# Designing an antibody Fv against ribosomal protein eS24

The target is eS24, a small ribosomal subunit protein from an unclassified Candidatus Bathyarchaeota archaeon.

Target sequence: MDIEVLEEFYNPLLERREVRFQVKHPGSATPERFKVRQALREVFNVDLDRLFILRLVTKTGMNVSEGICHIYENPENVKYLVPRHIYVKNLPPEERAKLKEAR

Starting antibody: VH: EVQLVQSGAEVKKPGESLRISCKGSGYTSTIALIEWVRQMPGKGLEWMGDISLSSSVINYSPSFQGHVTISADKSISTAYLQWSSLKASDTAMYYCARFEVYGDTLNGYWGQGTLVTVSS VL: DIVMTQTPLSLPVTPGEPASISCKSSQSLLLSDVGINLLTWYLQKPGQSPQLLIYWASNRASGVPDRFSGSGSGTDFTLKISRVEAEDVGVYYCQNLLRKPLTFGQGTKLEIK

In silico complex, binder last:
Amino acid sequence: MDIEVLEEFYNPLLERREVRFQVKHPGSATPERFKVRQALREVFNVDLDRLFILRLVTKTGMNVSEGICHIYENPENVKYLVPRHIYVKNLPPEERAKLKEAR
Amino acid sequence: EVQLVQSGAEVKKPGESLRISCKGSGYTSTIALIEWVRQMPGKGLEWMGDISLSSSVINYSPSFQGHVTISADKSISTAYLQWSSLKASDTAMYYCARFEVYGDTLNGYWGQGTLVTVSS
Amino acid sequence: DIVMTQTPLSLPVTPGEPASISCKSSQSLLLSDVGINLLTWYLQKPGQSPQLLIYWASNRASGVPDRFSGSGSGTDFTLKISRVEAEDVGVYYCQNLLRKPLTFGQGTKLEIK
């Protein structure tokens, strides 16, 4: 697969890079989110716990997906700055239940 | 099949320059992050740093920052490790490595190593 | 920097007996949003490059015999060999894959008595 960065914006208030990107995946089905996250980590050469995919949508019949990811300056604050629905979506069921109770 | 092929062994004198290479092949993707690892004689593995072949972004271990230069030529899928002035303490085996995630699986690929000997 | 501490550093074993190696990290290696521990184990046989044994703390790499198993989470990890064979001789390393620098443990040299 190939990654193309389409736009990048630095948000100084949230101390994060906001990236719109495109994935070309000829001969492959919809790319797995974690594999795309790893590919983006390799493009930006950042630690995986600072990089989160917010959106990944595959164009039908194009073998092309578009997405948005955020890269945070400080990994220790990520759970406070990552949108709750993104963070929860990827948690194991036990951990998701714990967050649901805290709401 | 992913393969990492490193340049051959080197025998050098203190003060000489050297560049060693790691050429990758068999990738299913044009995106690659190449890791460099040192192993001094009789010692353990030390992570030196890495480079993105797609973006040329480099990270160094603090222990190696300013002591070596990592670079790449993505047109030939090759990463480099370079010294401007070798010291006897640079005598070691140097490995390159690549980790590749596919679904729930991690694959690890290691070069065969490049032995660098620096002696008077 | 995440410090990786292996114990023991030397492990003499009689063939057919079990072996256990501990790896402790100074910080959690859990990638909490996906629930995986970014810790790997390697074997470096004499004169060879390191080879991946266990990834994400507990998964055997392709071609690794089932006598090898990994366990643990967070900061405490263990590699076990249920029945040591002569071909298992070498140095075992754990490595942090969560945060750069991607530090290794000191290594555990496994030897046959």
């Amino acid at each position: 697969m190939d990654i193309e960065v389409l736009e990048e914006f630095y948000n100084p208030l949230l101390e994060r890079r906001e990236v719109r990107f495109q994935v070309k995946h000829p001969g492959s089905a919809t790319p797995e989110r974690f594999k795309v996250r790893q590919a983006l980590r390799e493009v930006f050469n950042v630690d995986l716990d600072r990089l989160f995919i917010l959106r990944l949508v595959t164009k039908t019949g194009m073998n092309v997906s578009e997405g948005i990811c955020h890269i945070y300056e400080n990994p220790e604050n990520v759970k406070y700055l990552v949108p709750r629905h993104i963070y929860v979506k990827n948690l194991p069921p036990e951990e998701r239940a714990k967050l649901k109770e805290a709401r | 099949e992913v393969q990492l092929v490193q340049s051959g062994a080197e025998v050098k004198k203190p003060g000489e320059s050297l560049r060693i290479s790691c050429k990758g092949s068999g990738y299913t993707s044009t995106i690659a992050l190449i890791e460099w690892v040192r192993q001094m004689p009789g010692k353990g593995l030390e992570w030196m740093g890495d480079i993105s072949l797609s973006s040329s972004v480099i990270n160094y271990s603090p222990s190696f920052q300013g002591h070596v230069t990592i670079s790449a030529d993505k047109s030939i899928s090759t990463a480099y490790l370079q010294w401007s002035s070798l010291k006897a303490s640079d005598t070691a085996m140097y490995y390159c490595a690549r980790f590749e995630v596919y679904g729930d699986t991690l694959n690890g690929y290691w070069g065969q190593g490049t032995l660098v000997t620096v002696s008077s | 920097d995440i410090v990786m501490t292996q114990t023991p550093l030397s492990l003499p074993v009689t063939p057919g007996e079990p072996a256990s190696i501990s790896c402790k990290s100074s910080q959690s290696l859990l990638l909490s949003d996906v629930g995986i521990n970014l810790l790997t184990w390697y074997l470096q046989k004499p004169g060879q490059s390191p080879q991946l044994l266990i990834y994400w703390a507990s998964n055997r790499a392709s071609g690794v015999p089932d006598r090898f198993s990994g366990s643990g989470s967070g900061t405490d990890f263990t590699l076990k060999i249920s029945r040591v064979e002569a071909e298992d001789v070498g140095v075992y390393y754990c490595q942090n894959l969560l945060r750069k620098p991607l530090t290794f443990g000191q290594g555990t040299k496994l030897e046959i008595k």

The site spans the target's N-terminus, the helix running through Lys35 and Val43, and the following stretch around Asn45 and Asp49. Numbering is sequential along each chain. All structures and binding outcomes here are computer predictions, not measurements.

## Heavy-chain Val57→Thr

What does a hydroxyl do here? In CDR-H2, Val57 packs against target Asn45 and hydrogen-bonds to it through its own backbone.

Predicted affinity falls sharply, and the antibody has no reliable placement. Threonine is similar in shape, so the packing probably depends on a nonpolar surface.

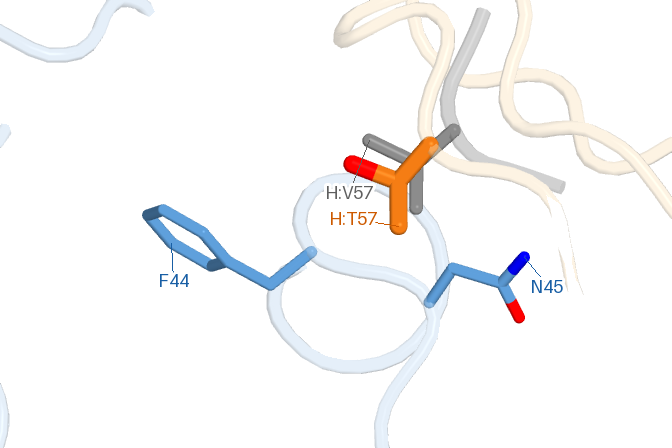
Heavy-chain Val57→Thr beside target Phe44 and Asn45, with the old side chain gray, the new one orange and target residues blue. Here and below, any dashes link polar atoms that lie close in one sampled model; only those that persist from model to model count as bonds in the text.

## Heavy-chain Tyr102→Thr

Does this CDR-H3 position need its ring? Tyr102 only grazes target Lys35.

The substitution is computed to be strongly unfavorable, leaving the binding mode uncertain. So faint a contact cannot explain this; the ring may support the loop's shape.

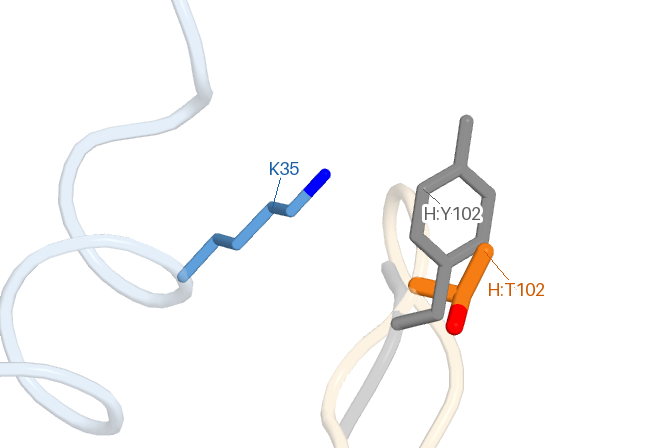
Heavy-chain Tyr102→Thr near target Lys35.

## Heavy-chain Ser54→Gln / Phe99→Trp

What happens when two side chains grow? Ser54 in CDR-H2 brushes target Glu42 and Val43, and Phe99 in CDR-H3 brushes Glu42.

Predicted affinity rises, making this the best design so far. Gln54 hydrogen-bonds to the target's Ile3 backbone and packs against Val43, whose backbone also gains a bond from heavy-chain Ser52. Trp99 stays peripheral. Glutamine's reach is a plausible cause, though neither substitution is tested alone.

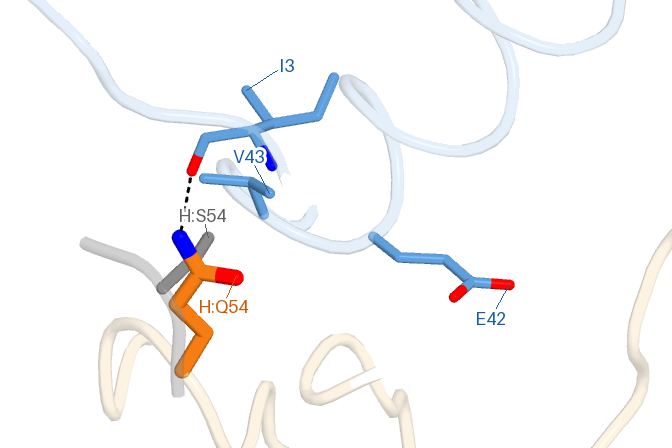
Heavy-chain Ser54→Gln with target Ile3, Glu42 and Val43.

## Heavy-chain Thr30→Ile / Asp50→Glu

How do two hydrogen-bonding positions respond? Thr30 in CDR-H1 bonds to target Asp2 through backbone and side chain, while Asp50 in CDR-H2 bonds to target Asn45.

Predicted affinity drops far below the best design so far, with no dependable pose. Isoleucine lacks the hydroxyl, and glutamate may overreach its partner; either could be responsible.

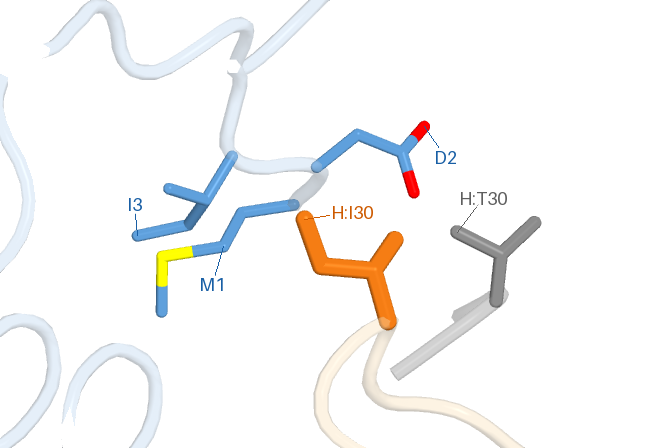
Heavy-chain Thr30→Ile with target Met1, Asp2 and Ile3.

## Heavy-chain Gly103→Thr / light-chain Lys100→His

What follows from changing both CDR3 loops? Gly103 skims target Lys35. Lys100 hydrogen-bonds to target Asn45 and, through its backbone, to Asp47, and lies near positively charged Arg41.

The pair is computed to be favorable and is carried forward. His100 gives up the Asn45 bond but adds a side-chain bond to Asp47. Thr103 hardly engages, while heavy-chain Tyr102 now packs on target Met1 and heavy-chain Asp104 forms a salt bridge with Lys35. Both relief of charge repulsion and a repositioned CDR-H3 may contribute.

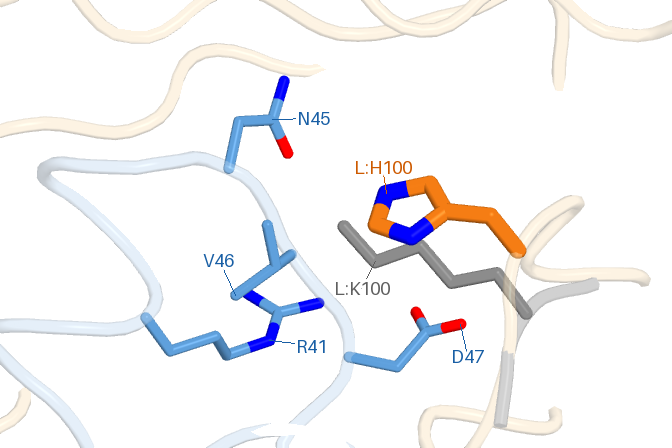
Light-chain Lys100→His with target Arg41, Asn45 and Asp47.

## Light-chain Ser32→Asn

How does an amide fare in CDR-L1? Ser32 makes only glancing contact with target Tyr87, Asn90 and Leu91.

Predicted affinity rises, giving a new best design so far. Asn32 hydrogen-bonds to target Arg37 and the Asp49 backbone, and packs against Asp49, Phe52 and Tyr87. Its amide can both donate and accept hydrogen bonds, apparently outweighing light-chain Asp33's lost Arg37 salt bridge and Phe52 packing.

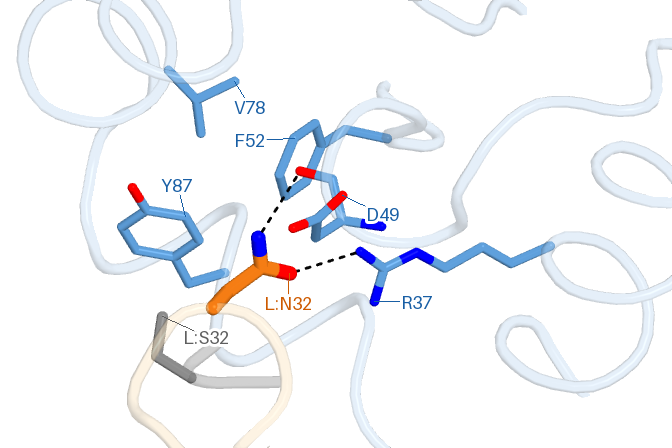
Light-chain Ser32→Asn with target Arg37, Asp49, Phe52 and Tyr87.

## Heavy-chain Ser52→Tyr / light-chain Leu31→Ile

What do a ring and a shifted branch do? Ser52 hydrogen-bonds to the backbone of target Glu42 and Val43. Leu31 in CDR-L1 rests on target Leu48 and Asp49.

Together they are computed to be highly unfavorable, and no clear pose emerges. Tyrosine may be too bulky so close to the helix end, although isoleucine could also disturb packing.

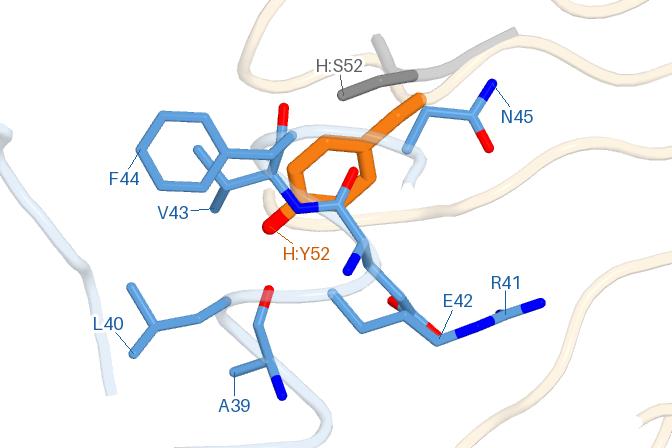
Heavy-chain Ser52→Tyr with target Glu42, Val43 and Asn45.

## Heavy-chain Ile31→Lys / Asn59→Ser

What about adding a charge and shortening a polar side chain? Ile31 in CDR-H1 packs against target Asp2, Ile3 and Val43. Asn59 in CDR-H2 bonds to both backbone and side chain of target Asn45.

Predicted affinity falls steeply. Both new residues make only faint contact, and heavy-chain Ser29 and Tyr102 lose their contacts with target Met1 and Ala39, respectively. Lysine probably suits this partly hydrophobic patch poorly, and serine seems too short.

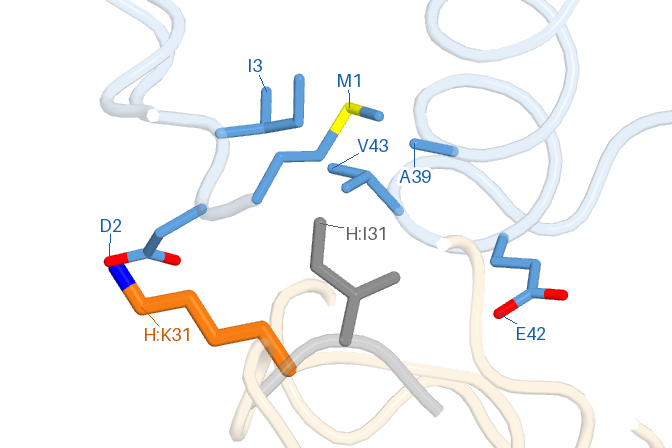
Heavy-chain Ile31→Lys with target Asp2, Ile3 and Val43.

## Heavy-chain Gln54→Gly / light-chain Asn32→Ser

What happens when two amides go? Gln54 contacts the target's Ile3 backbone and Val43, while Asn32 engages Arg37, Asp49, Phe52 and Tyr87.

The design is computed to be much less favorable. Gly54 makes no lasting contact, Ser32 just grazes Tyr87, and light-chain Leu98 stops packing on target Asp49. Lost reach is the likely reason, consistent with the earlier gain from Asn32 alone.

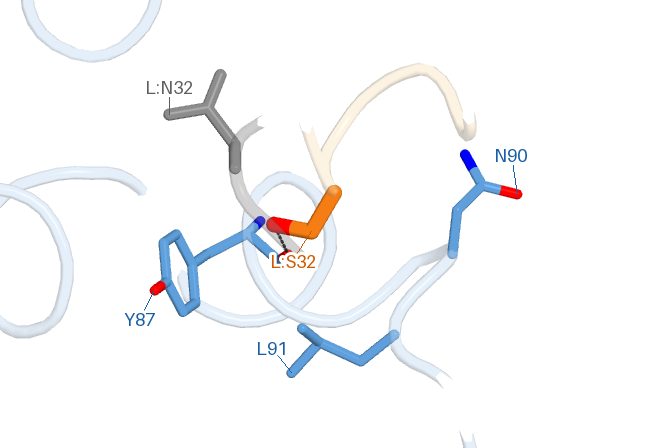
Light-chain Asn32→Ser near target Tyr87, Asn90 and Leu91.

## Heavy-chain Leu33→Thr / Tyr102→Val

How do smaller, branched residues compare? Leu33 in CDR-H1 packs against target Glu42 and Asn45, and Tyr102 against target Met1 and Ala39.

Predicted affinity falls. Thr33 forms hydrogen bonds with Glu42, but Val102 merely brushes target Lys35. The new bonds apparently cannot repay the lost packing, and again a design without the Tyr102 ring loses ground.

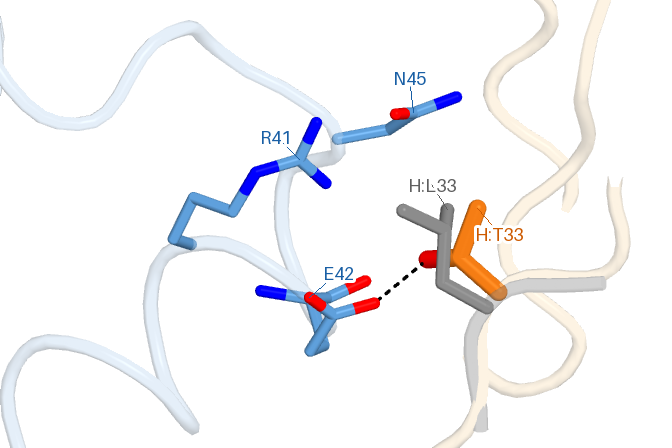
Heavy-chain Leu33→Thr with target Arg41, Glu42 and Asn45.

## Light-chain Ile36→Leu

Does branching matter at this CDR-L1 position? Ile36 lies against target Phe34, Pro92 and Glu95.

Predicted affinity is essentially unchanged, and Ile36 stays. Leucine keeps the same partners, suggesting that either hydrophobic shape serves. Heavy-chain Tyr102 gains a hydrogen bond to target Glu42 without evident benefit.

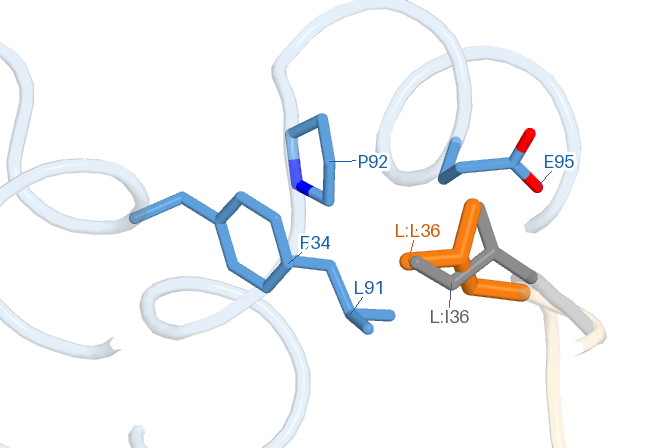
Light-chain Ile36→Leu with target Phe34, Pro92 and Glu95.

## Heavy-chain Ser52→Arg / Ser55→Glu

How do charges behave in CDR-H2? Ser52 bonds to the target's Glu42 and Val43 backbone, and Ser55 to that of Val43.

The substitutions are computed to be very unfavorable, and the complex cannot be modelled reliably. Short hydroxyls suit the exposed carbonyls at a helix end, where long, charged side chains probably do not fit.

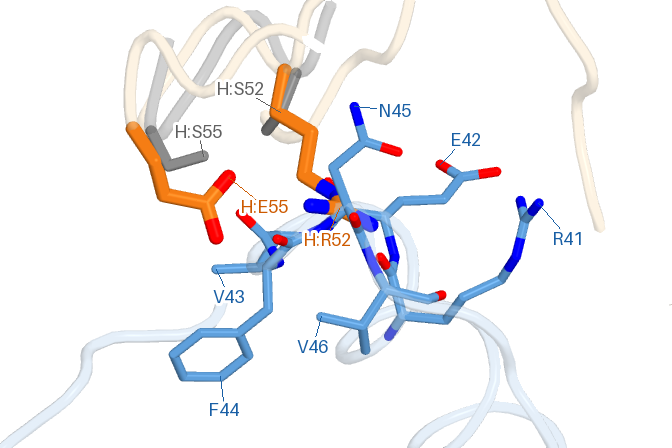
Heavy-chain Ser52→Arg / Ser55→Glu with target Glu42, Val43 and Asn45.

## Heavy-chain Asp50→Gln / light-chain His100→Trp

What do larger partners do at this target loop? Asp50 hydrogen-bonds to target Asn45, and His100 to target Asp47 through backbone and side chain.

A large fall in predicted affinity follows. Gln50 still bonds to Asn45, but Trp100 keeps only its backbone bond. Heavy-chain Tyr102 and Thr103 also lose their contacts with target Ala39 and Lys35, respectively, so the added bulk may shift the interface.

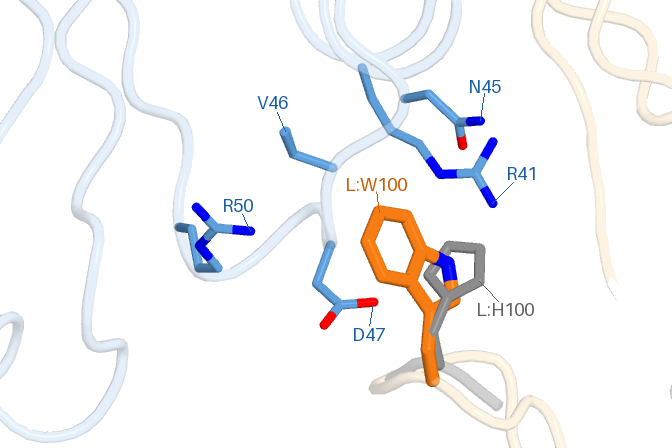
Light-chain His100→Trp with target Arg41, Asn45 and Asp47.

## Heavy-chain Ile31→Val / Asp104→Glu

Does one carbon matter at each position? Ile31 packs against target Asp2, Ile3 and Val43, and Asp104 pairs with target Lys35.

The pair is computed to be about neutral and is not kept. Val31 packs against target Ile3, Ala39, Glu42 and Val43, and Glu104 maintains the salt bridge. Preserving each position's chemistry seems sufficient.

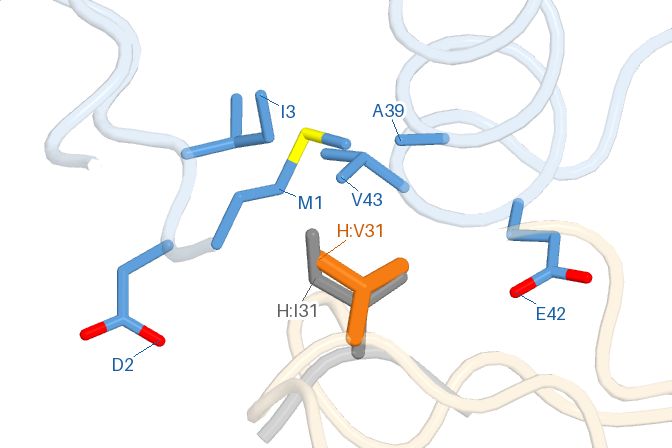
Heavy-chain Ile31→Val with target Ile3, Ala39, Glu42 and Val43.

## Heavy-chain Ser52→Tyr / light-chain Val34→Ile

How does tyrosine fare with a different companion? Ser52 bonds to the target's Glu42 and Val43 backbone, and Val34 in CDR-L1 packs on target Leu91.

Predicted affinity plunges, with no credible pose. Every design that enlarges Ser52 behaves this way, which suggests crowding there, though each carries a second substitution.

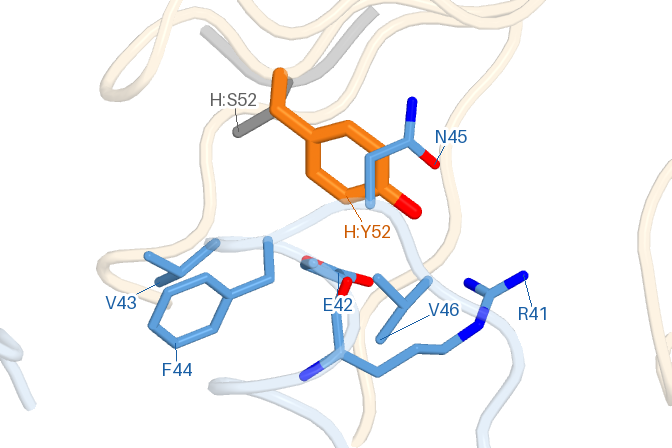
Heavy-chain Ser52→Tyr with target Glu42, Val43 and Asn45.

## What this target wants from a binder

The best design overall combines heavy-chain Ser54→Gln / Phe99→Trp / Gly103→Thr with light-chain Ser32→Asn / Lys100→His. Its interface is confidently modelled, and its predicted affinity is far above that of the starting antibody.

Final antibody: VH: EVQLVQSGAEVKKPGESLRISCKGSGYTSTIALIEWVRQMPGKGLEWMGDISLQSSVINYSPSFQGHVTISADKSISTAYLQWSSLKASDTAMYYCARWEVYTDTLNGYWGQGTLVTVSS VL: DIVMTQTPLSLPVTPGEPASISCKSSQSLLLNDVGINLLTWYLQKPGQSPQLLIYWASNRASGVPDRFSGSGSGTDFTLKISRVEAEDVGVYYCQNLLRHPLTFGQGTKLEIK

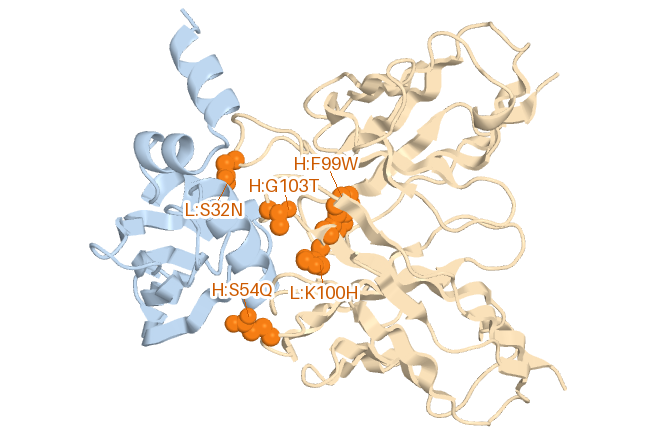
The final complex, with the target pale blue, the antibody pale orange and the substituted side chains as orange spheres.

On the heavy chain, the predictions favor small hydroxyls at 52 and 55 against the target's helix end, and Asp50, nonpolar Val57 and Asn59 around target Asn45. Near the target's N-terminus, they favor Thr30, a branched hydrophobic residue at heavy-chain 31 and the reach of Gln54. They also favor keeping heavy-chain Leu33, the Tyr102 ring and an acid at 104 facing target Lys35.

On the light chain, they favor Asn32 between target Arg37 and Asp49, histidine at 100 beside target Asp47, and isoleucine or leucine at 36 against target Phe34.

They argue against bulk or charge at heavy-chain 52, longer residues at heavy-chain 50, lysine at heavy-chain 31, and trading packing for polar groups. Much of this rests on paired substitutions; the most direct evidence concerns heavy-chain Val57 and Tyr102 and light-chain Asn32.